# Substitutions in an antibody Fv against a MerR family regulator

Our target is a MerR family transcriptional regulator from Lactobacillaceae: MNIQQVAAELLISPDTIRRWERLGMIPPIKRDNNGIRNLTKRDLQWLKFAKLLHAMNISSDFQIEYVKLVMLGKYATLARQTFVEEKLAQLQADYQCLVKQIKQIEQLVENEELD

Our starting Fv, numbered sequentially along each chain, is: VH: EVQLVESGGGLVQPGGSLRLSCAASGFTFSSFDYNWVRQAPGKGLEWVGEIDSFGLGYTTHYAESVKGRFTISRDDSKNSLYLQMNSLKTEDTAVYYCARDSYGISLSDDYLEEPAPWGQGTTVTVSS VL: DIVMTQTPLSLSVTPGQPASISCKSSQSLLDSQGKNYLNWVLQKPGQSPQRLIYEASNRASGVPDRFSGSGSGTDFTLKISRVEAEDVGVYYCMQSYTWSTFGQGTKLEIK

Structure prediction before any mutation:
């Protein structure tokens, strides 16, 4: 697949794909004999993952490091698992903090209504 | 046990519609991508389409021969995959298989050694 | 689409003898990481397809070691060192570099 086909499929610009490759948010894309990017289905999967993380406000630094750990293969399995577990724990803590903040705001609304 | 079971096949007239189901058991359904593959009588295997997991945005992709007529969907709460087939043609006559993709949600190579299960197939016949 | 071409389309083999199936793709299946997105699938008579080989050369879980895959880029080979009666069926190569496409199939029979 060429970059224009993938960009159209994913509803992102070709420049976004090039930037994400340059930043290390996906593994390097194979070039053909003419130097043109020949994207795999796996490259598409990485780009879809990047889109989802971006929509969730998860930093590109997380994905850049995750790509590095995946590219190291079996030598980095424990490090990769630990890295993902730490991110999950962070998100769970942020969620609990947000739940408490919402409850505090609900209490403020109730107090204003009583006044 | 890891299992996929197709259902919903039958006889339908050209221009008709049919919905196939694929029920999964014995593994974490939500973690994987899924394919539909078909085999016309006496012919080889033909890829029909794919649906991705939540982690890849539930996106779908289709072979050109079925694009615009077939729709793949999934319901992770029911461990089920579906193929809605509209505007059926005689060329769509085949055994339809669902298959789990070898690459899981993790985007790592850890799942490549796992068996990639295929269902037993369900037969669709499009005939006047 | 990536076209997959198998040769031969039919094999008749004496039990205990080797068999070899060739698969050629219309473009390279080798990525920047050195992986070949080529799979071998067997469909035994009356059964669903089952994966034999992934990434050109790796046996799937439970596949006997008499099956081996080799090749890179555009040219791939499946070998069976000693054919057994249970090996009859149709063998497909399949690319997963893009949206999957299959070879025509190679029917293996016992003489």
């Amino acid at each position: 697949m060429n970059i224009q086909q993938v960009a159209a499929e994913l509803l992102i610009s070709p420049d976004t794909i090039r930037r994400w490759e340059r930043l290390g948010m996906i593994p390097p894309i194979k070039r053909d004999n003419n130097g043109i990017r020949n994207l795999t289905k796996r490259d598409l999967q990485w780009l879809k993952f990047a889109k989802l993380l971006h929509a969730m406000n998860i930093s590109s630094d997380f994905q850049i490091e995750y790509v590095k750990l995946v590219m190291l293969g079996k030598y980095a399995t424990l490090a990769r698992q630990t890295f993902v577990e730490e991110k999950l724990a962070q998100l769970q803590a942020d969620y609990q903090c947000l739940v408490k903040q919402i409850k505090q705001i609900e209490q403020l609304v109730e107090n204003e209504e009583l006044d | 046990e890891v299992q996929l079971v197709e259902s919903g096949g039958g006889l339908v007239q050209p221009g008709g519609s049919l919905r196939l189901s694929c029920a999964a058991s014995g593994f974490t359904f939500s973690s994987f991508d899924y394919n539909w593959v078909r085999q016309a009588p006496g012919k080889g295997l033909e890829w029909v389409g794919e649906i991705d997991s939540f982690g890849l945005g539930y996106t779908t992709h289709y072979a050109e021969s079925v694009k615009g007529r077939f729709t793949i969907s999934r319901d992770d709460s029911k461990n089920s995959l579906y193929l809605q087939m509209n505007s059926l043609k005689t060329e769509d006559t085949a055994v339809y298989y669902c298959a789990r993709d070898s690459y899981g949600i993790s985007l790592s190579d850890d799942y490549l050694e796992e068996p990639a299960p295929w269902g037993q197939g369900t037969t669709v016949t499009v005939s006047s | 689409d990536i076209v997959m071409t198998q040769t031969p389309l039919s094999l008749s083999v004496t039990p205990g003898q080797p068999a070899s199936i060739s698969c050629k793709s219309s473009q390279s299946l080798l990525d920047s990481q050195g992986k070949n997105y080529l799979n071998w699938v067997l469909q035994k008579p009356g059964q669903s397809p089952q994966r034999l080989i992934y990434e050109a050369s790796n046996r799937a879980s439970g596949v006997p070691d008499r099956f081996s895959g080799s090749g890179s880029g555009t040219d791939f080979t499946l070998k069976i060192s000693r054919v057994e009666a249970e090996d009859v069926g149709v063998y497909y190569c399949m690319q997963s570099y893009t949206w999957s496409t299959f070879g025509q199939g190679t029917k293996l029979e016992i003489k």

Every structure and binding outcome here is a computed prediction, not a measurement.

## Step 1: VL Q27->S + S28->M + S32->T

We begin in CDR-L1 with Q27->S + S28->M + S32->T, and predicted affinity falls sharply. VL Q27 and S28 only graze the target, but VL S32 hydrogen-bonds to the backbone of target P28 and rests against P28 and K30. Threonine's extra methyl might crowd that spot, though the variant yields no reliable pose to check.

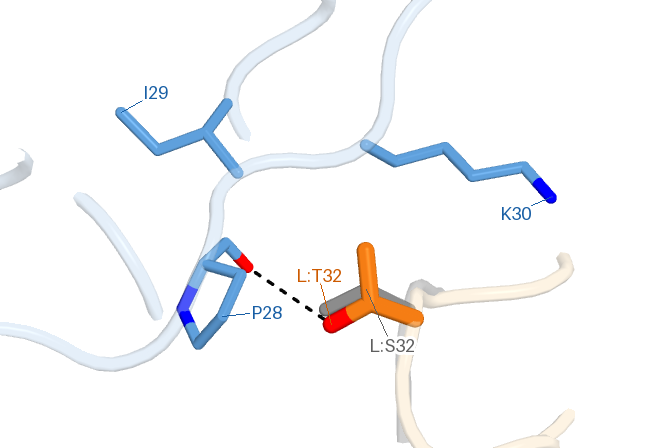
VL S32->T near target P28, I29 and K30, with the old side chain gray, the new one orange and target residues blue. Only one of the repeated predictions is pictured each time, with dashes for its possible hydrogen bonds; the text goes by what most predictions agree on, which may be fewer bonds.

## Step 2: VH I105->P + D110->E + VL W99->F

Together, VH I105->P + D110->E + VL W99->F are predicted to be deleterious. VH 105 makes no steady contact either way, while VH 110 loses its salt bridge to target R80. The smaller ring at VL 99 keeps target L44 but trades K41 for M1. Elsewhere, contacts with target R42 and P28 slip, so we cannot single out a cause.

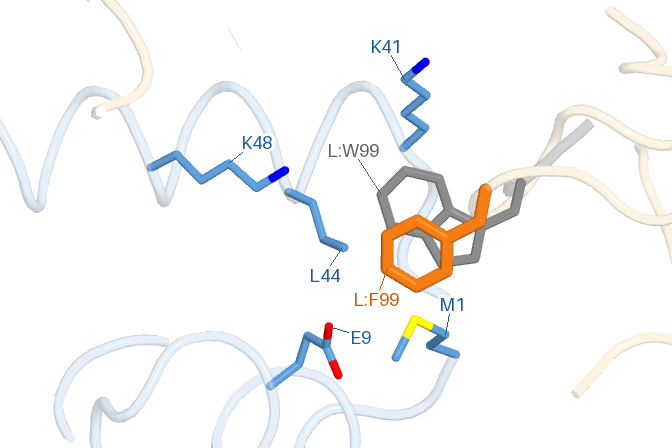
VL W99->F with target M1, E9, K41, L44 and K48.

## Step 3: VH D33->Y + L107->W + D110->H

With VH D33->Y + L107->W + D110->H, predicted affinity stays about level. VH 33 swaps a hydrogen bond to target Q45 for packing. The tryptophan reaches target Y66 and V70 but gives up a backbone hydrogen bond to R42, and the histidine loses the bridge to R80. New packing may offset the lost polar contacts. We keep the starting design.

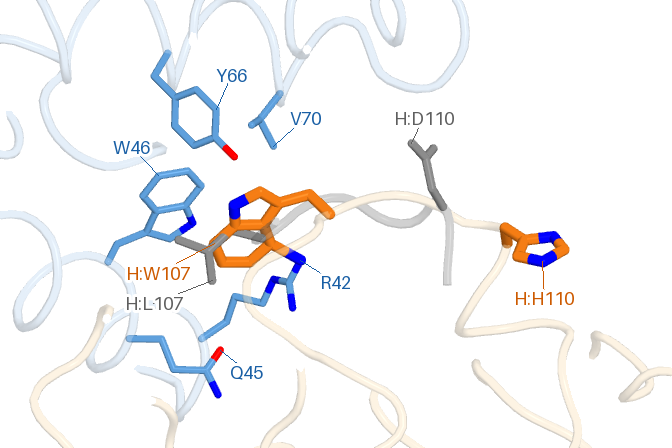
VH L107->W + D110->H near target R42, W46, Y66 and V70, with the old binder laid onto the new pose.

## Step 4: VH D109->E

VH D109->E makes the Fv more likely to bind, by the model, and gives us a new running best. This CDR-H3 aspartate just brushes target R42; glutamate, one methylene longer with the same charge, has no steady partner. The contacts do not explain the gain.

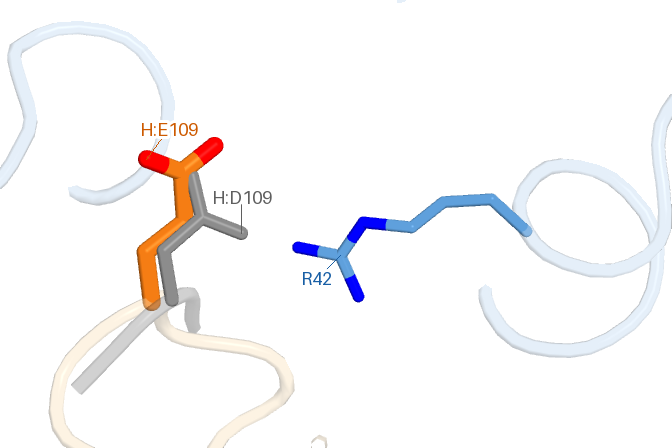
VH D109->E beside target R42.

## Step 5: VH G55->L + Y103->D + VL W99->L

Carrying VH E109 forward, we add VH G55->L + Y103->D + VL W99->L, and predicted affinity falls steeply. Two aromatic rings disappear: VH Y103, which lies against target R42, and VL W99, which covers target K41 and L44. Losing both could be costly, but without a dependable pose that remains a guess.

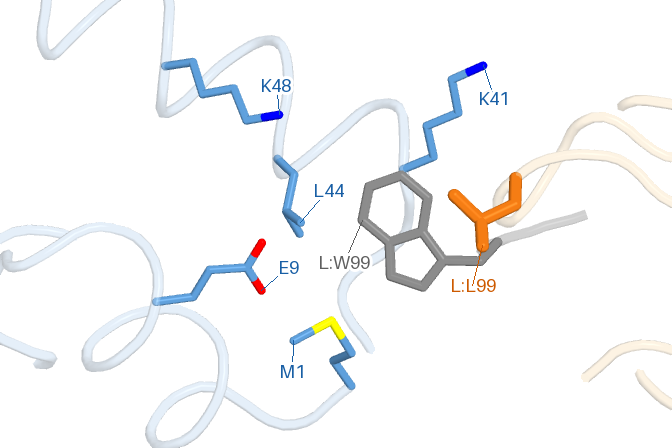
VL W99->L with target M1, E9, K41, L44 and K48.

## Step 6: VL D31->Q + Y97->Q + T98->V

The combination VL D31->Q + Y97->Q + T98->V is predicted to be deleterious. In CDR-L3, glutamine 97 keeps the backbone bond to target K41 and the contact with T40, but loses the tyrosine's hydrogen bond and packing at target N38. Valine 98 still meets target M1. Next to the altered VL 31, S32 stops packing against target P28. Either loss could matter.

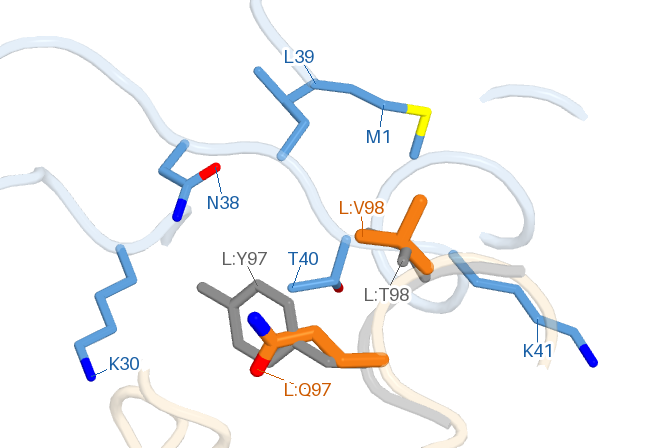
VL Y97->Q + T98->V near target M1, N38, T40 and K41.

## Step 7: VH D110->E

On its own, VH D110->E is predicted to be neutral. Both acids form a salt bridge with target R80, although only aspartate also hydrogen-bonds to T77. Charge may matter more here than length. The running best keeps its aspartate.

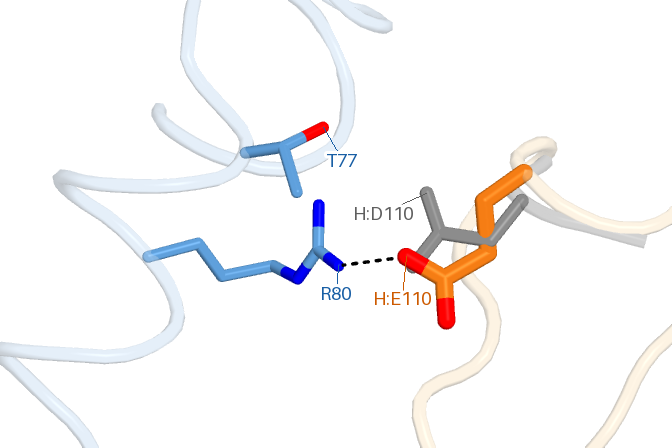
VH D110->E with target T77 and R80.

## Step 8: VH Y103->S + VL Q27->S + Q33->S

Three serines, VH Y103->S + VL Q27->S + Q33->S, leave the Fv less likely to bind, by the model. The two glutamines make only glancing contacts, whereas the tyrosine offers target R42 a broad face that serine cannot supply. That is the likeliest cost, though VL T98 also parts from target M1.

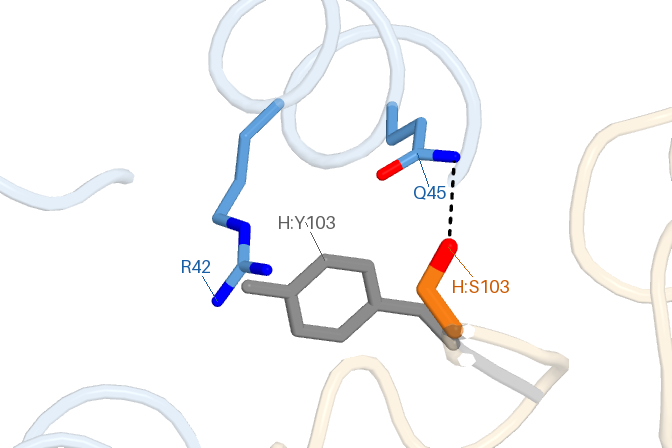
VH Y103->S with target R42 and Q45.

## Step 9: VH L107->Y + VL L30->Q + D31->E

For VH L107->Y + VL L30->Q + D31->E, predicted affinity falls. Both VL positions keep their contacts. VH L107 nestles against target Q45, W46 and F49, but the tyrosine finds no steady seat, and VH I105 takes over that patch. The bridge from VH D110 to target R80 breaks too, suggesting an unfavorable rearrangement of CDR-H3.

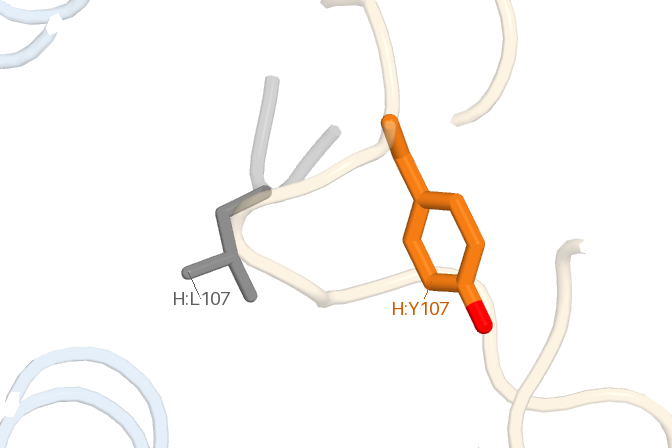
VH L107->Y, with the old binder laid onto the new pose and no target residue near enough to draw.

## Step 10: VH D101->Y + Y103->P + S108->H

In CDR-H3, D101->Y + Y103->P + S108->H is predicted to be strongly deleterious. We lose the salt bridge from VH D101 to target K41 and the ring against R42. The pose shifts: the new tyrosine and proline meet target D15, and VH L56 leaves target Q45, K48 and F49. The original residues probably help hold the Fv in register.

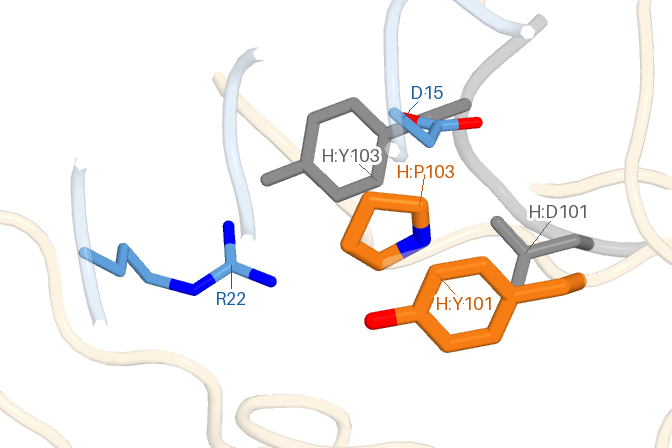
VH D101->Y + Y103->P near target D15 and R22, with the old binder laid onto the new pose.

## Step 11: VL D31->L

A single substitution, VL D31->L, makes the Fv far less likely to bind, by the model. The aspartate only skims target K30 and T40. Leucine settles against T40, but neighboring VL S32 loses its packing on target P28. These changes seem small for such a drop; perhaps the short acid shapes CDR-L1 or complements the nearby lysine.

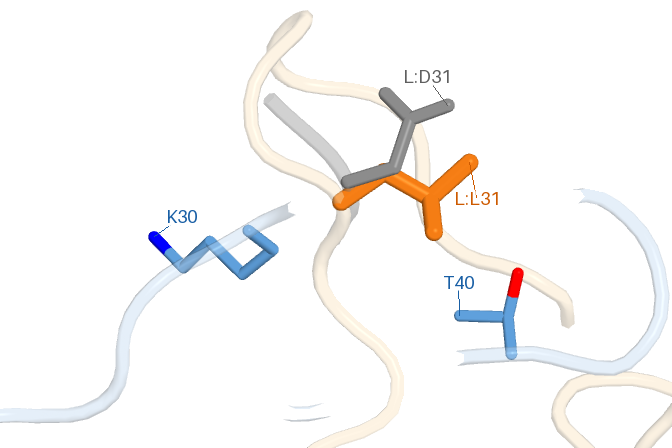
VL D31->L with target K30 and T40.

## Step 12: VH S108->F + VL L30->F + Y97->F

Now we try three phenylalanines, VH S108->F + VL L30->F + Y97->F, and predicted affinity falls a long way. VL 97 loses the hydroxyl that presumably bonds to the backbone of target N38, and the other rings add bulk near target R80 and K30. No trustworthy pose emerges to separate these effects.

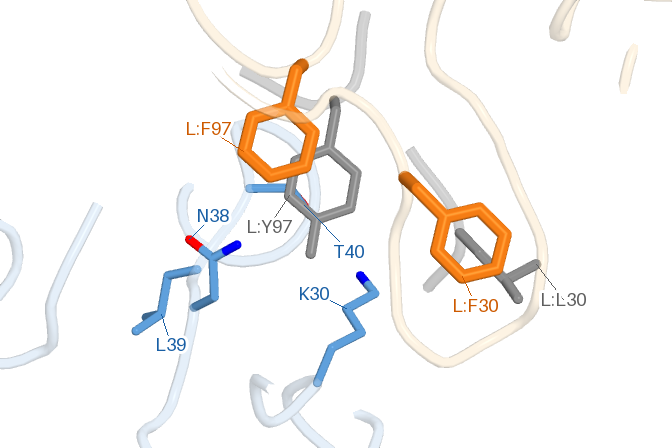
VL Y97->F + L30->F with target K30, N38, L39 and T40.

## Step 13: VH S106->F + L107->A + E109->P

VH S106->F + L107->A + E109->P is predicted to be deleterious. The phenylalanine finds target F49 and Y66, but alanine cannot fill the leucine's place, and the proline only grazes target K74 and R80. As in step 9, VH I105 moves onto target Q45 and the R80 salt bridge goes, so the loop again seems to miss its leucine.

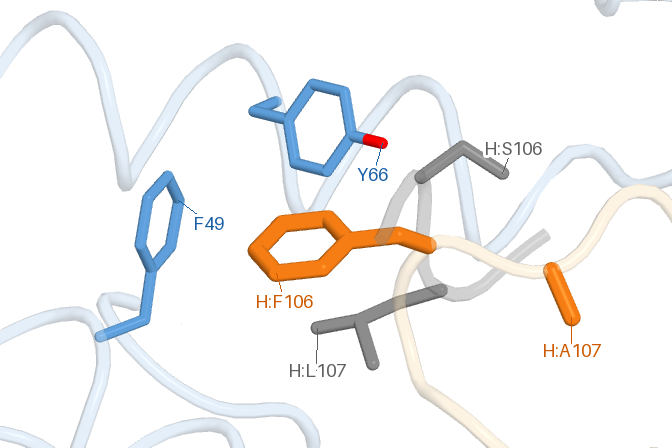
VH L107->A + S106->F near target F49 and Y66, with the old binder laid onto the new pose.

## Step 14: VH G55->M + VL Y37->L + W99->F

With VH G55->M + VL Y37->L + W99->F, predicted affinity rises, and all three join the running best. In CDR-H2, glycine 55 hardly reaches target F49, whereas methionine lays a flexible, nonpolar chain against it, a plausible source of the gain. VL 37 stays marginal, and VL F99 retains target K41 while releasing L44. Notice that W99->F also appears in step 2: a group's outcome need not describe each member.

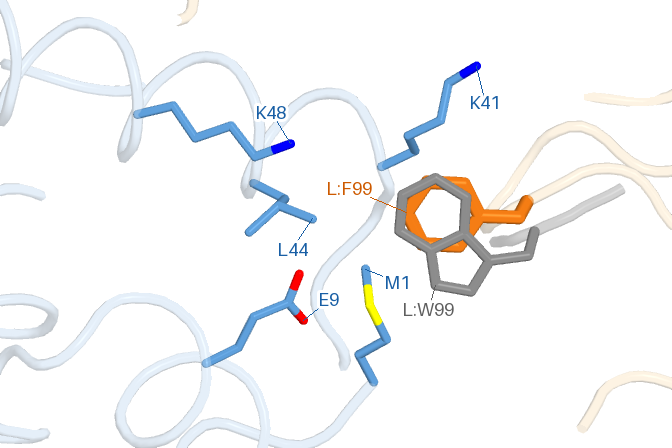
VL W99->F with target M1, E9, K41, L44 and K48.

## Step 15: VH I105->A + S106->F + D110->E

VH I105->A + S106->F + D110->E is predicted to be beneficial and gives a new running best. Going in, VH S106 only brushes target Y66, and VH D110 has no steady contact. Phenylalanine now packs against target F49 and V84, with a backbone hydrogen bond to Y66, and glutamate restores the bridge to R80. Alanine 105 grazes F49, and VH F54 gains target L52. Unlike in step 13, VH L107 remains, which may let the new ring pay off.

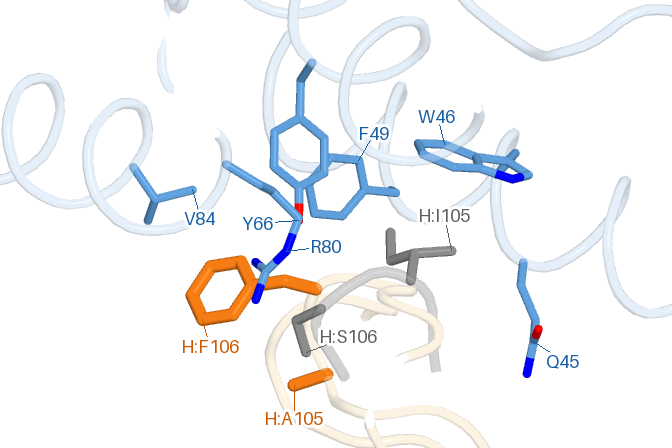
VH S106->F + I105->A near target F49, Y66, R80 and V84.

## What this target wants

The overall best carries VH G55->M + I105->A + S106->F + D109->E + D110->E and VL Y37->L + W99->F. It is far more likely to bind than the start, by the model, and its interface is confidently predicted.

Its sequence is: VH: EVQLVESGGGLVQPGGSLRLSCAASGFTFSSFDYNWVRQAPGKGLEWVGEIDSFMLGYTTHYAESVKGRFTISRDDSKNSLYLQMNSLKTEDTAVYYCARDSYGAFLSEEYLEEPAPWGQGTTVTVSS VL: DIVMTQTPLSLSVTPGQPASISCKSSQSLLDSQGKNLLNWVLQKPGQSPQRLIYEASNRASGVPDRFSGSGSGTDFTLKISRVEAEDVGVYYCMQSYTFSTFGQGTKLEIK

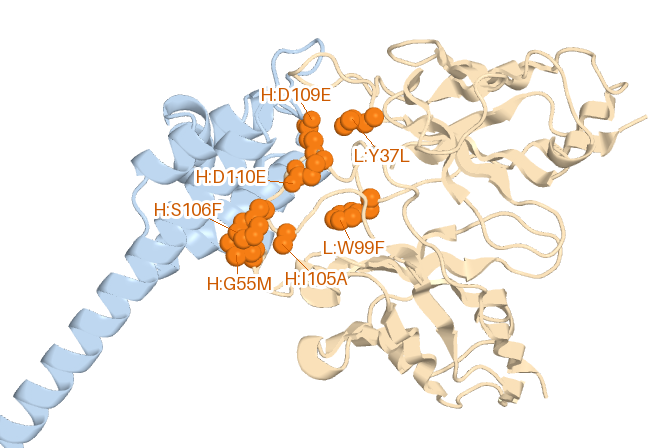
The final complex, with the target pale blue, the binder pale orange and side chains that differ from the start as orange spheres.

The predictions favor acids facing the target's basic residues: VH E50 and D101 at K41, VH D52 at K48, VH E110 at R80, and VH E113 at K74. Hydrogen bonds from VH D33, T59 and H61 tie in target Q45, K48 and E9. Glutamate is preferred to aspartate at VH 109, the only gain isolated to one substitution, yet it makes no steady contact.

They also favor nonpolar side chains around target F49, supplied by VH M55, L56, F106 and L107. Aromatic rings serve at VH 103 against target R42 and at VL 99 against K41. VL Y97 and the small, polar VL S32 hold the target backbone at N38 and P28.

What should we avoid? The clearest predicted penalty is leucine in place of VL D31. On weaker evidence, from grouped substitutions, the predictions also discourage removing the charge at VH 101, stripping the rings from VH 103, VL 97 or VL 99, putting alanine or tyrosine at VH 107, and disturbing VL S32 where it meets target P28.